# Fitting a nanobody to the helices of a Chloropicon LYR protein

How does a binder cover exposed hydrophobic side chains when charged ones lie right beside them? That is the problem posed by this largely helical site on a Complex 1 LYR protein domain-containing protein from Chloropicon. All structures here are modeled, so every effect on binding is a prediction rather than a measurement.

Target: MASSTQVGHLFRQYMRAAQKFPDVNVREFLKRRGREEFRKHANETDGTKLKKIITEGEKSIAMIERTSLVYGIYAPKHPSVLMK

Starting nanobody: EVQLVESGGGLVQAGDSLRLSCTASGRFLIIWAMAWFRQAPGKEREFVSVIKQLNDRTDYADSVRGRFSISADSAKNTVYLQMNSLKPEDTAVYYCAVLRFPLRGPLRGPSDFDHWGQGTQVTVSS

In silico complex, binder last:
Amino acid sequence: MASSTQVGHLFRQYMRAAQKFPDVNVREFLKRRGREEFRKHANETDGTKLKKIITEGEKSIAMIERTSLVYGIYAPKHPSVLMK
Amino acid sequence: EVQLVESGGGLVQAGDSLRLSCTASGRFLIIWAMAWFRQAPGKEREFVSVIKQLNDRTDYADSVRGRFSISADSAKNTVYLQMNSLKPEDTAVYYCAVLRFPLRGPLRGPSDFDHWGQGTQVTVSS
Repeated sequence: MASSTQVGHLFRQYMRAAQKFPDVNVREFLKRRGREEFRKHANETDGTKLKKIITEGEKSIAMIERTSLVYGIYAPKHPSVLMK
Repeated sequence: EVQLVESGGGLVQAGDSLRLSCTASGRFLIIWAMAWFRQAPGKEREFVSVIKQLNDRTDYADSVRGRFSISADSAKNTVYLQMNSLKPEDTAVYYCAVLRFPLRGPLRGPSDFDHWGQGTQVTVSS
């Protein structure tokens, strides 16, 4: 069963993931939005709602970790289309 | 899981203004960008406008630049499209789209976005 203790652990995991983001502006955005989202659920006690919060929070963590690796190396390109 | 609720479409006359809104909701929702696209009958879905919620940077299709204005209330995960000086050529179904994870580059293509609304009809008569 999901619990408020698990939500607290999730929040710490989220903040660790956000801290690893290489761009300072994105990092601070993710941290601010994370605090806002976790604050909304700080006193939630319904087990079904807590499970959804955990699931969506875990998705967000995975998304941040994946995109932080890609974000640093991703660059827009295709000036070659214009040269052909 | 992500729900997009669009409103504000309707029938108006050329020269009129109309304001669309779209709210994204979910239990744990962080949004990187929100956008508007439109699709007229028999045409491909085309980019209208985008706003990045990090810094409120905006972009517009050339056909609407100067007439349309996108804005956001990031605390409410809501995006607005103010449409001024409407023309019959603006008649289309307008779609709200969101992107939930960071992505560099221009966000003008439909494939750049991971969730879409059902669309709202805007009809501009002469």

Numbering is sequential along each chain and follows no antibody scheme. Each step substitutes nanobody residues in the baseline, the best design so far, and is judged against it.

## CDR1 and its neighboring loops

Problem 1. Binder F28 lies against target Y14, E37, F38, E56, G57 and S60. The binder's L29 backbone hydrogen-bonds to target R33 and E37, and binder I30 touches target Y14, F29 and R33. Does F28N/L29R/I30E improve predicted binding?

Solution. No, it makes it far worse. No reliable pose emerges, plausibly because polar side chains cannot replace the hydrophobic cover over the target's rings.

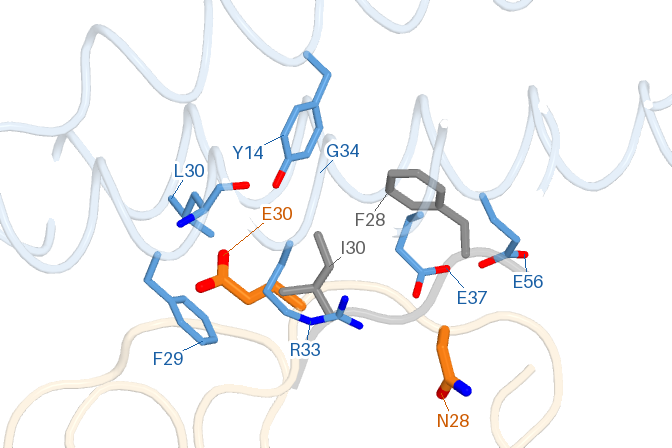
F28N/I30E laid onto the earlier pose near target Y14, F29 and E37, with old side chains gray, new ones orange and target residues blue. Throughout, dashed lines are the polar contacts of just the one model drawn; the text goes by what most predictions agree on, which may be fewer bonds.

Problem 2. In CDR2, L54 rests on target N25 and F29. In which direction does L54G shift affinity?

Solution. Neither; predicted affinity is about unchanged, and the baseline stays. Glycine only grazes those residues, while binder R104 gains target P76, perhaps compensating.

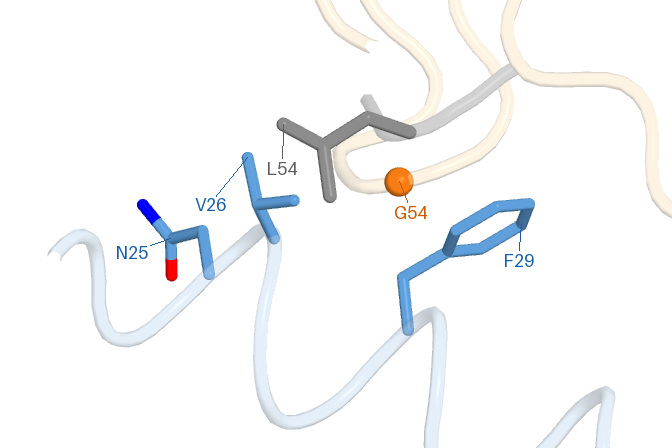
L54G beside target N25, V26 and F29.

Problem 3. Binder R27 touches target K52 and bonds through its backbone to target H41. Binder I30 meets target Y14, F29 and R33, while CDR3's R104 lies along target Y71 and Y74, bonding to the latter's backbone. If we make R27K/I30M/R104L, do we lose affinity?

Solution. Yes, predicted affinity falls sharply. The nanobody has no dependable placement. Losing the arginine's hydrogen bond at 104 may contribute, but no substitution is isolated.

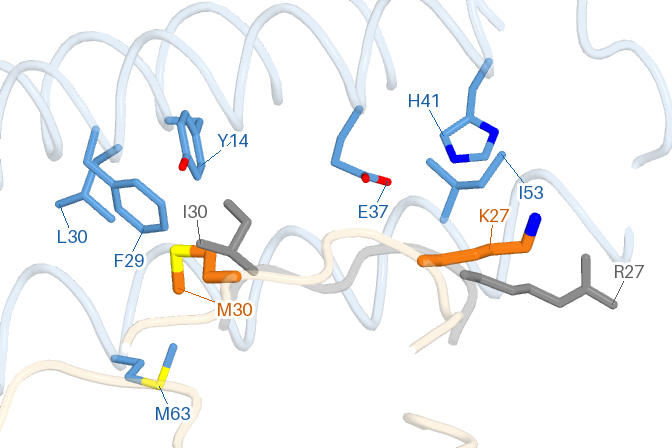
R27K/I30M near target Y14, F29 and H41.

Problem 4. In CDR3, P102 nestles against target F21, V26 and T67. Is P102Y enhancing, neutral or detrimental?

Solution. Neutral in the prediction, so it is not kept. Tyrosine finds no steady partner. A new hydrogen bond from binder N77 to target R33 and a salt bridge from binder R100 to target E56 may offset the loss.

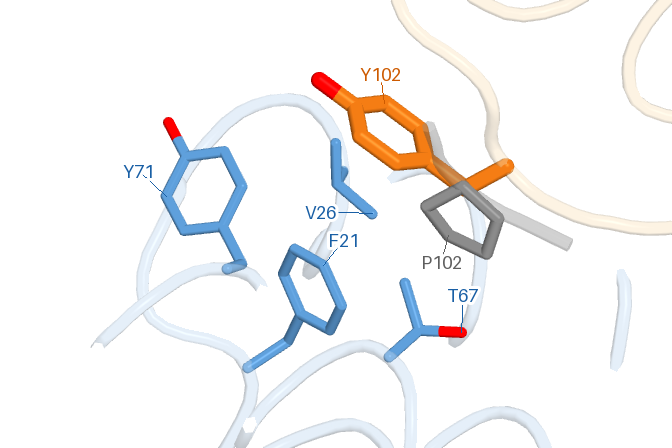
P102Y near target F21, V26 and T67.

Problem 5. Binder L29 bonds through its backbone to target R33 and E37, while CDR3's L103 has no lasting contact. Is binding preserved, improved or reduced following L29Y/L103G?

Solution. Predicted binding is reduced. The pose is uncertain, so contacts offer no explanation, though glycine might loosen CDR3.

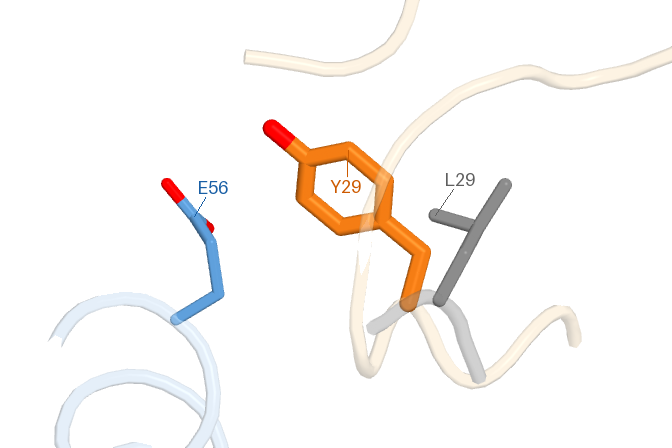
L29Y with target E56.

## Around target F29, M63 and Y71

Problem 6. In CDR1, W32 touches target V26 and F29. Binder Q53 touches target F29, and binder F101 meets target M63 and T67. What is the binding outcome of W32F/Q53M/F101Y?

Solution. A predicted improvement, and the new baseline. Binder F32 adds target L30, binder M53 stays on target F29, and binder Y101 meets target M63 and M83. Framework S74 and N77 gain hydrogen bonds to target R33. A smaller ring and a nonpolar methionine may suit this hydrophobic patch, but the credit belongs to the set.

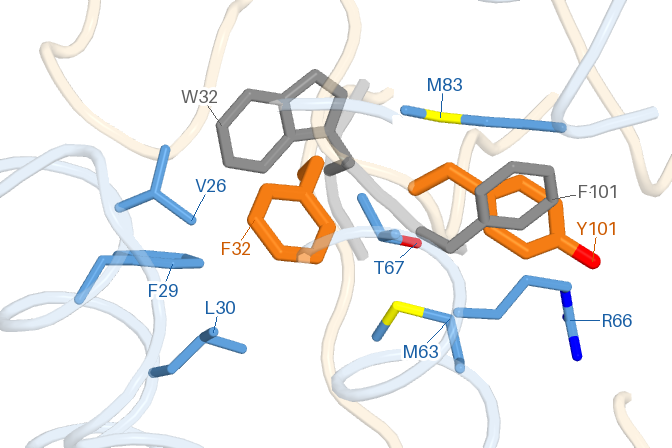
W32F/F101Y among target V26, F29, L30, M63 and M83.

Problem 7. Binder P102 still touches target F21, V26 and T67. Does P102Y improve binding on this baseline?

Solution. No, the prediction is roughly neutral, and proline stays. Tyrosine trades target T67 for target Y71 and keeps the other two, apparently an even exchange.

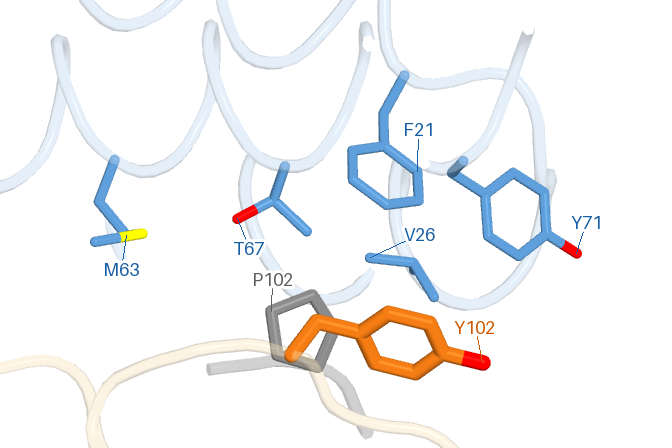
P102Y beside target F21, V26 and Y71.

Problem 8. Binder L54 now touches target N25, V26 and F29, and binder Y101 touches target M63 and M83. Predict which way L54V/Y101F moves affinity.

Solution. Neither way; computed affinity holds, as does the baseline. Valine loses target V26 and phenylalanine loses target M83. Binder I30 gains target F29 and binder S74 bonds to target R32, so gains and losses may cancel.

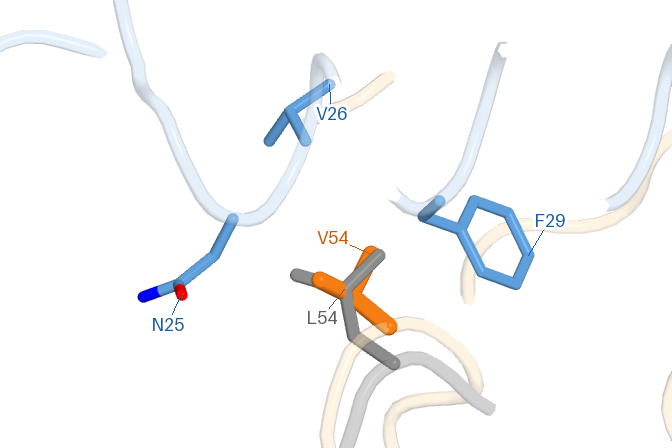
L54V near target N25, V26 and F29.

Problem 9. Binder R104 lies against target Y71 and hydrogen-bonds to it. If we make R104K, do we lose affinity?

Solution. No, modeled affinity is kept, though lysine is not adopted. It touches target Y71 without the bond, while binder S74 bonds to target R32. The arginine's bond appears dispensable here.

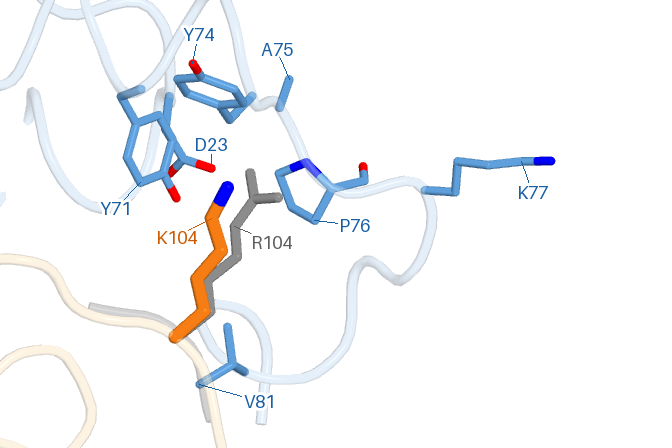
R104K near target Y71, Y74 and A75.

Problem 10. Binder L29 makes backbone bonds to target R33 and E37. Binder F32 covers target V26, F29 and L30, and binder L54 covers target N25, V26 and F29. Classify L29Q/F32I/L54G as enhancing, neutral or detrimental.

Solution. Strongly detrimental, by prediction. No trustworthy pose results. Since L54G was neutral earlier, suspicion falls on the lost ring at 32, the glutamine at 29, or the combination.

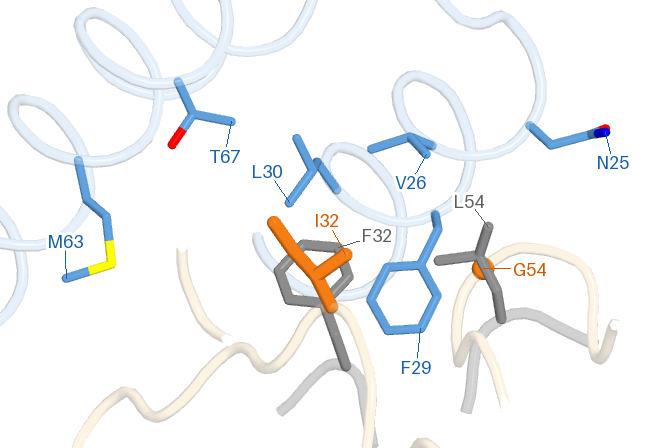
F32I/L54G near target V26, F29 and L30.

Problem 11. Binder L54 contacts target N25, V26 and F29. Is binding preserved, improved or reduced by L54V alone?

Solution. Predicted binding is improved, and valine joins the baseline. It keeps those partners, while binder I30 gains target F29 and binder S74 bonds to target R32. A shorter hydrophobic side chain may let its neighbors settle closer. Comparison with step 8 suggests that tyrosine serves better than phenylalanine at binder position 101.

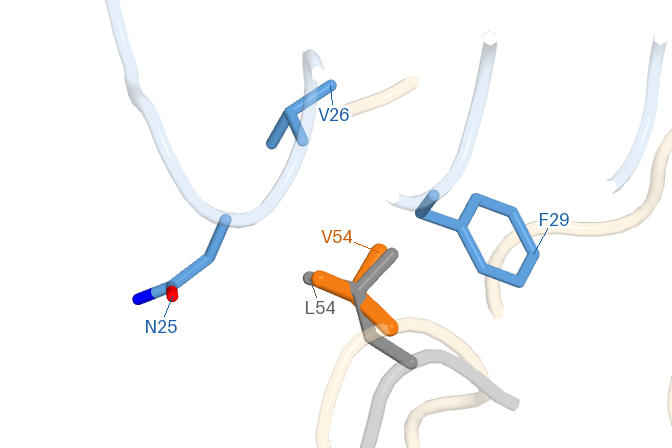
L54V against target N25, V26 and F29.

Problem 12. Binder F32 touches target F29, L30 and M63, and binder M53 touches target F29. What does F32W/M53E do to binding?

Solution. A reduction is predicted. Tryptophan meets target V26 and F29, and glutamate remains on target F29. Both gains from step 11 vanish, and binder V54 loses target N25. Extra bulk, or a charge against a nonpolar ring, could be responsible.

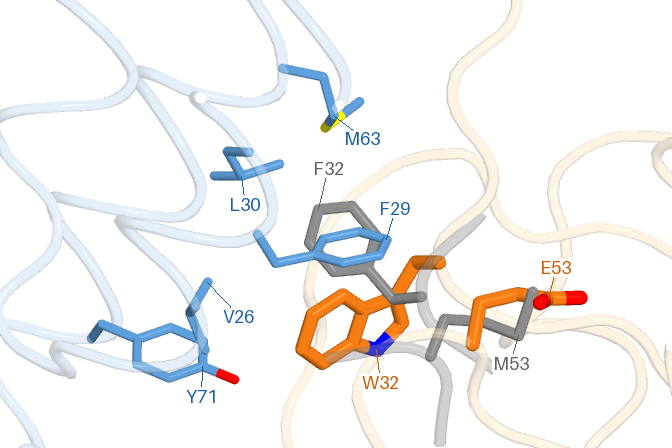
F32W/M53E around target V26, F29, L30 and M63.

## CDR1 against target H41, K52 and I53

Problem 13. Binder R27 touches target K49, K52 and I53 and makes a backbone bond to target H41. Binder F28 meets target Y14, E37, F38, E56, G57 and S60. Does R27I/F28L improve binding?

Solution. Yes, in the prediction, and both enter the baseline. Isoleucine lies on target K52, I53 and E56, and leucine on target E37, F38, H41 and I53. Removing a positive charge near the target's lysines plausibly outweighs the lost hydrogen bonds, including those from binder A75 to target K40 and binder R104 to target Y71.

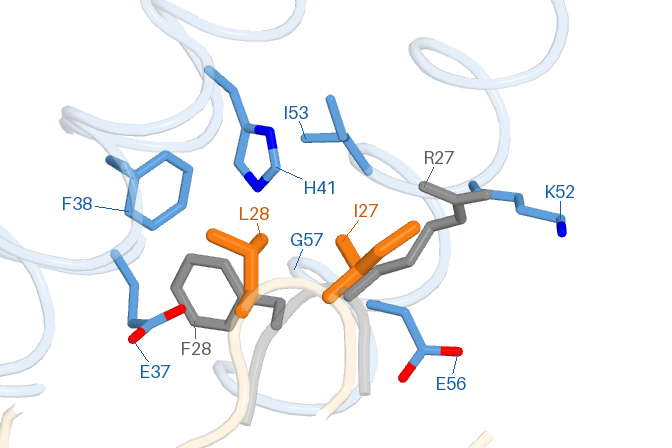
R27I/F28L among target F38, H41, K52 and I53.

Problem 14. Binder L28 touches target E37, F38, H41 and I53, and the binder's L29 backbone bonds to target R33. Binder R104 touches target Y71 and A75, bonding to the former's backbone. Which way does L28G/L29R/R104Y shift affinity?

Solution. Downward; affinity is expected to drop steeply. No convincing pose remains. Glycine probably leaves the leucine's niche empty, although the other substitutions may also hurt.

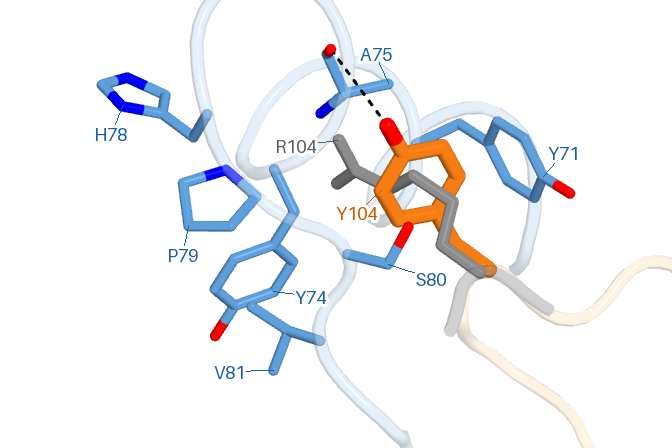
R104Y near target Y71, Y74 and A75.

Problem 15. Binder L28 and R104 have the contacts just described, and CDR2's N55 has no steady partner. Does L28N/N55W/R104Q cost affinity?

Solution. Yes, computed affinity falls greatly. The pose shifts, and binder S74 loses target R32. Asparagine bonds to target H41, tryptophan reaches target N25 and V26, and glutamine touches target Y71 and A75 without the backbone bond. These contacts may be poor repayment for the leucine's packing.

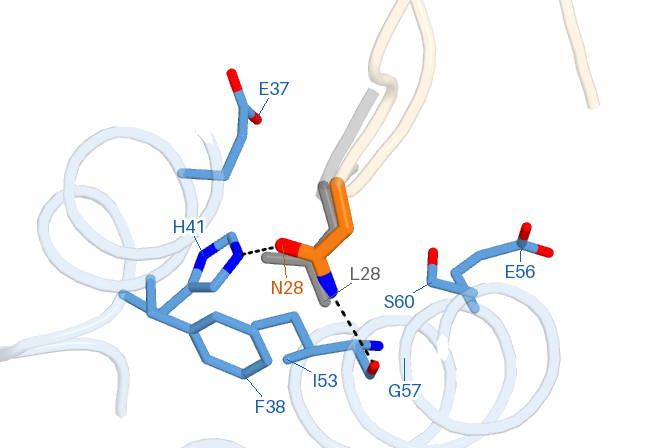
L28N near target E37, F38, H41 and I53.

Problem 16. Binder I27 rests on target K52, I53 and E56. Is I27K enhancing, neutral or detrimental?

Solution. Detrimental to predicted affinity. Lysine keeps target K52 and E56 but loses target I53, likely exchanging hydrophobic contact for charge repulsion.

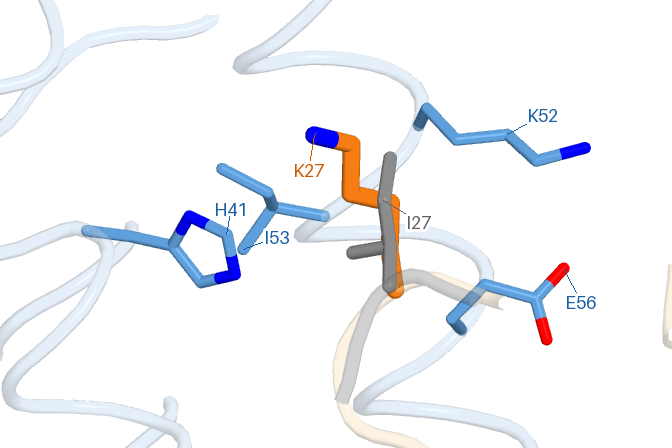
I27K beside target K52, I53 and E56.

Problem 17. Binder L28 sits among target E37, F38, H41 and I53, and binder Y101 touches target M63. Is binding preserved, improved or reduced after L28Y/Y101W?

Solution. Greatly reduced, as modeled. Yet the new tyrosine adds target E56 and G57, tryptophan adds target T67, and binder I30 gains target L30. The contacts do not explain the loss; crowding or a buried hydroxyl might.

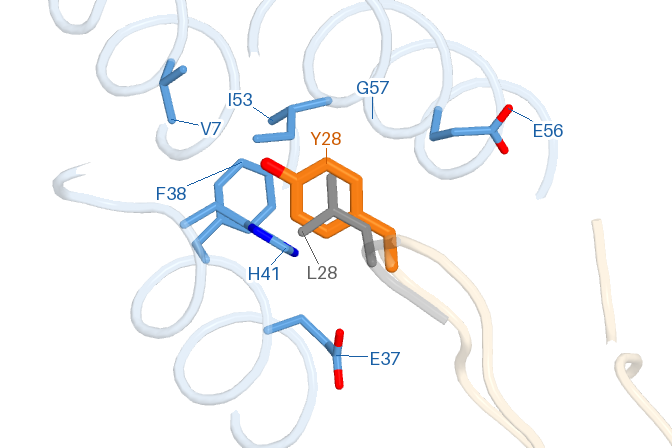
L28Y among target E37, F38, H41 and E56.

Problem 18. Binder I27 contacts target K52, I53 and E56. What is the binding outcome of I27R?

Solution. A predicted reduction, so isoleucine stays. Arginine touches only target K52, bringing like charges together. This reversal supports a contribution from R27I in step 13.

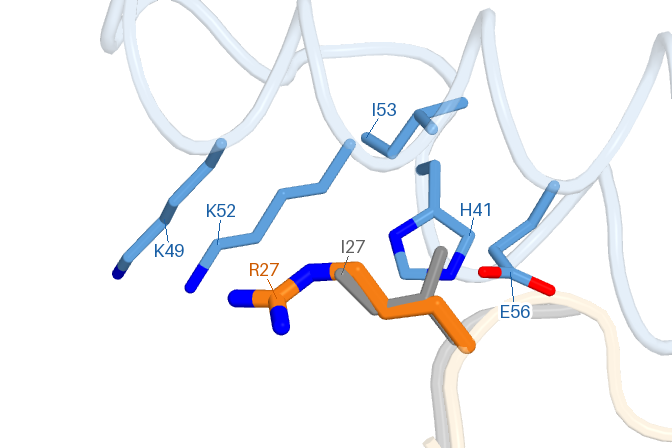
I27R near target K49, K52 and I53.

## The whole interface

The best design comes from step 13. It carries R27I/F28L/W32F/Q53M/L54V/F101Y, has a confidently modeled interface, and is predicted to bind far better than the start.

Final nanobody: EVQLVESGGGLVQAGDSLRLSCTASGILLIIFAMAWFRQAPGKEREFVSVIKMVNDRTDYADSVRGRFSISADSAKNTVYLQMNSLKPEDTAVYYCAVLRYPLRGPLRGPSDFDHWGQGTQVTVSS

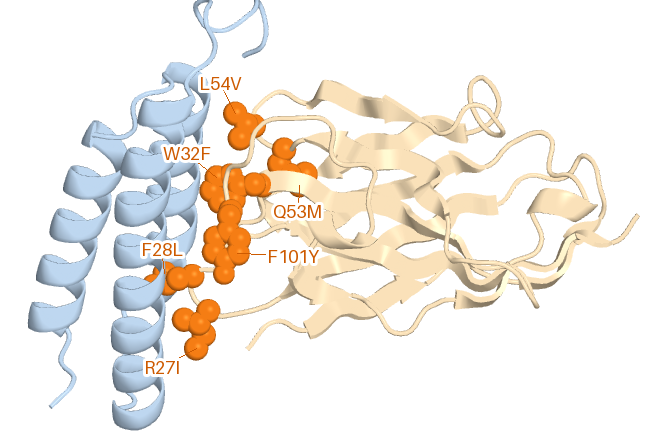
The final complex, with the target pale blue, the binder pale orange and side chains that differ from the start as orange spheres.

The predictions favor a hydrophobic CDR1, with isoleucine at 27 against target I53, leucine at 28 against target F38 and H41, and isoleucine at 30 against target Y14. Around target F29, they favor nonpolar side chains of moderate size: binder F32, M53 and V54. Single substitutions directly support binder I27 and V54, while the other changes succeed in groups.

In CDR3, the favored design places Y101 on target M63 and R104 on target Y71, and earlier baselines tolerate tyrosine at 102 or lysine at 104. The binder's L29 backbone and framework S74 and N77 supply hydrogen bonds to the target's R32 and R33 pair.

The predictions disfavor positive charge at binder position 27. With less certainty, since these changes come in combinations, they also disfavor asparagine, glycine or tyrosine at 28, replacement of binder L29 or I30, and glutamate at 53.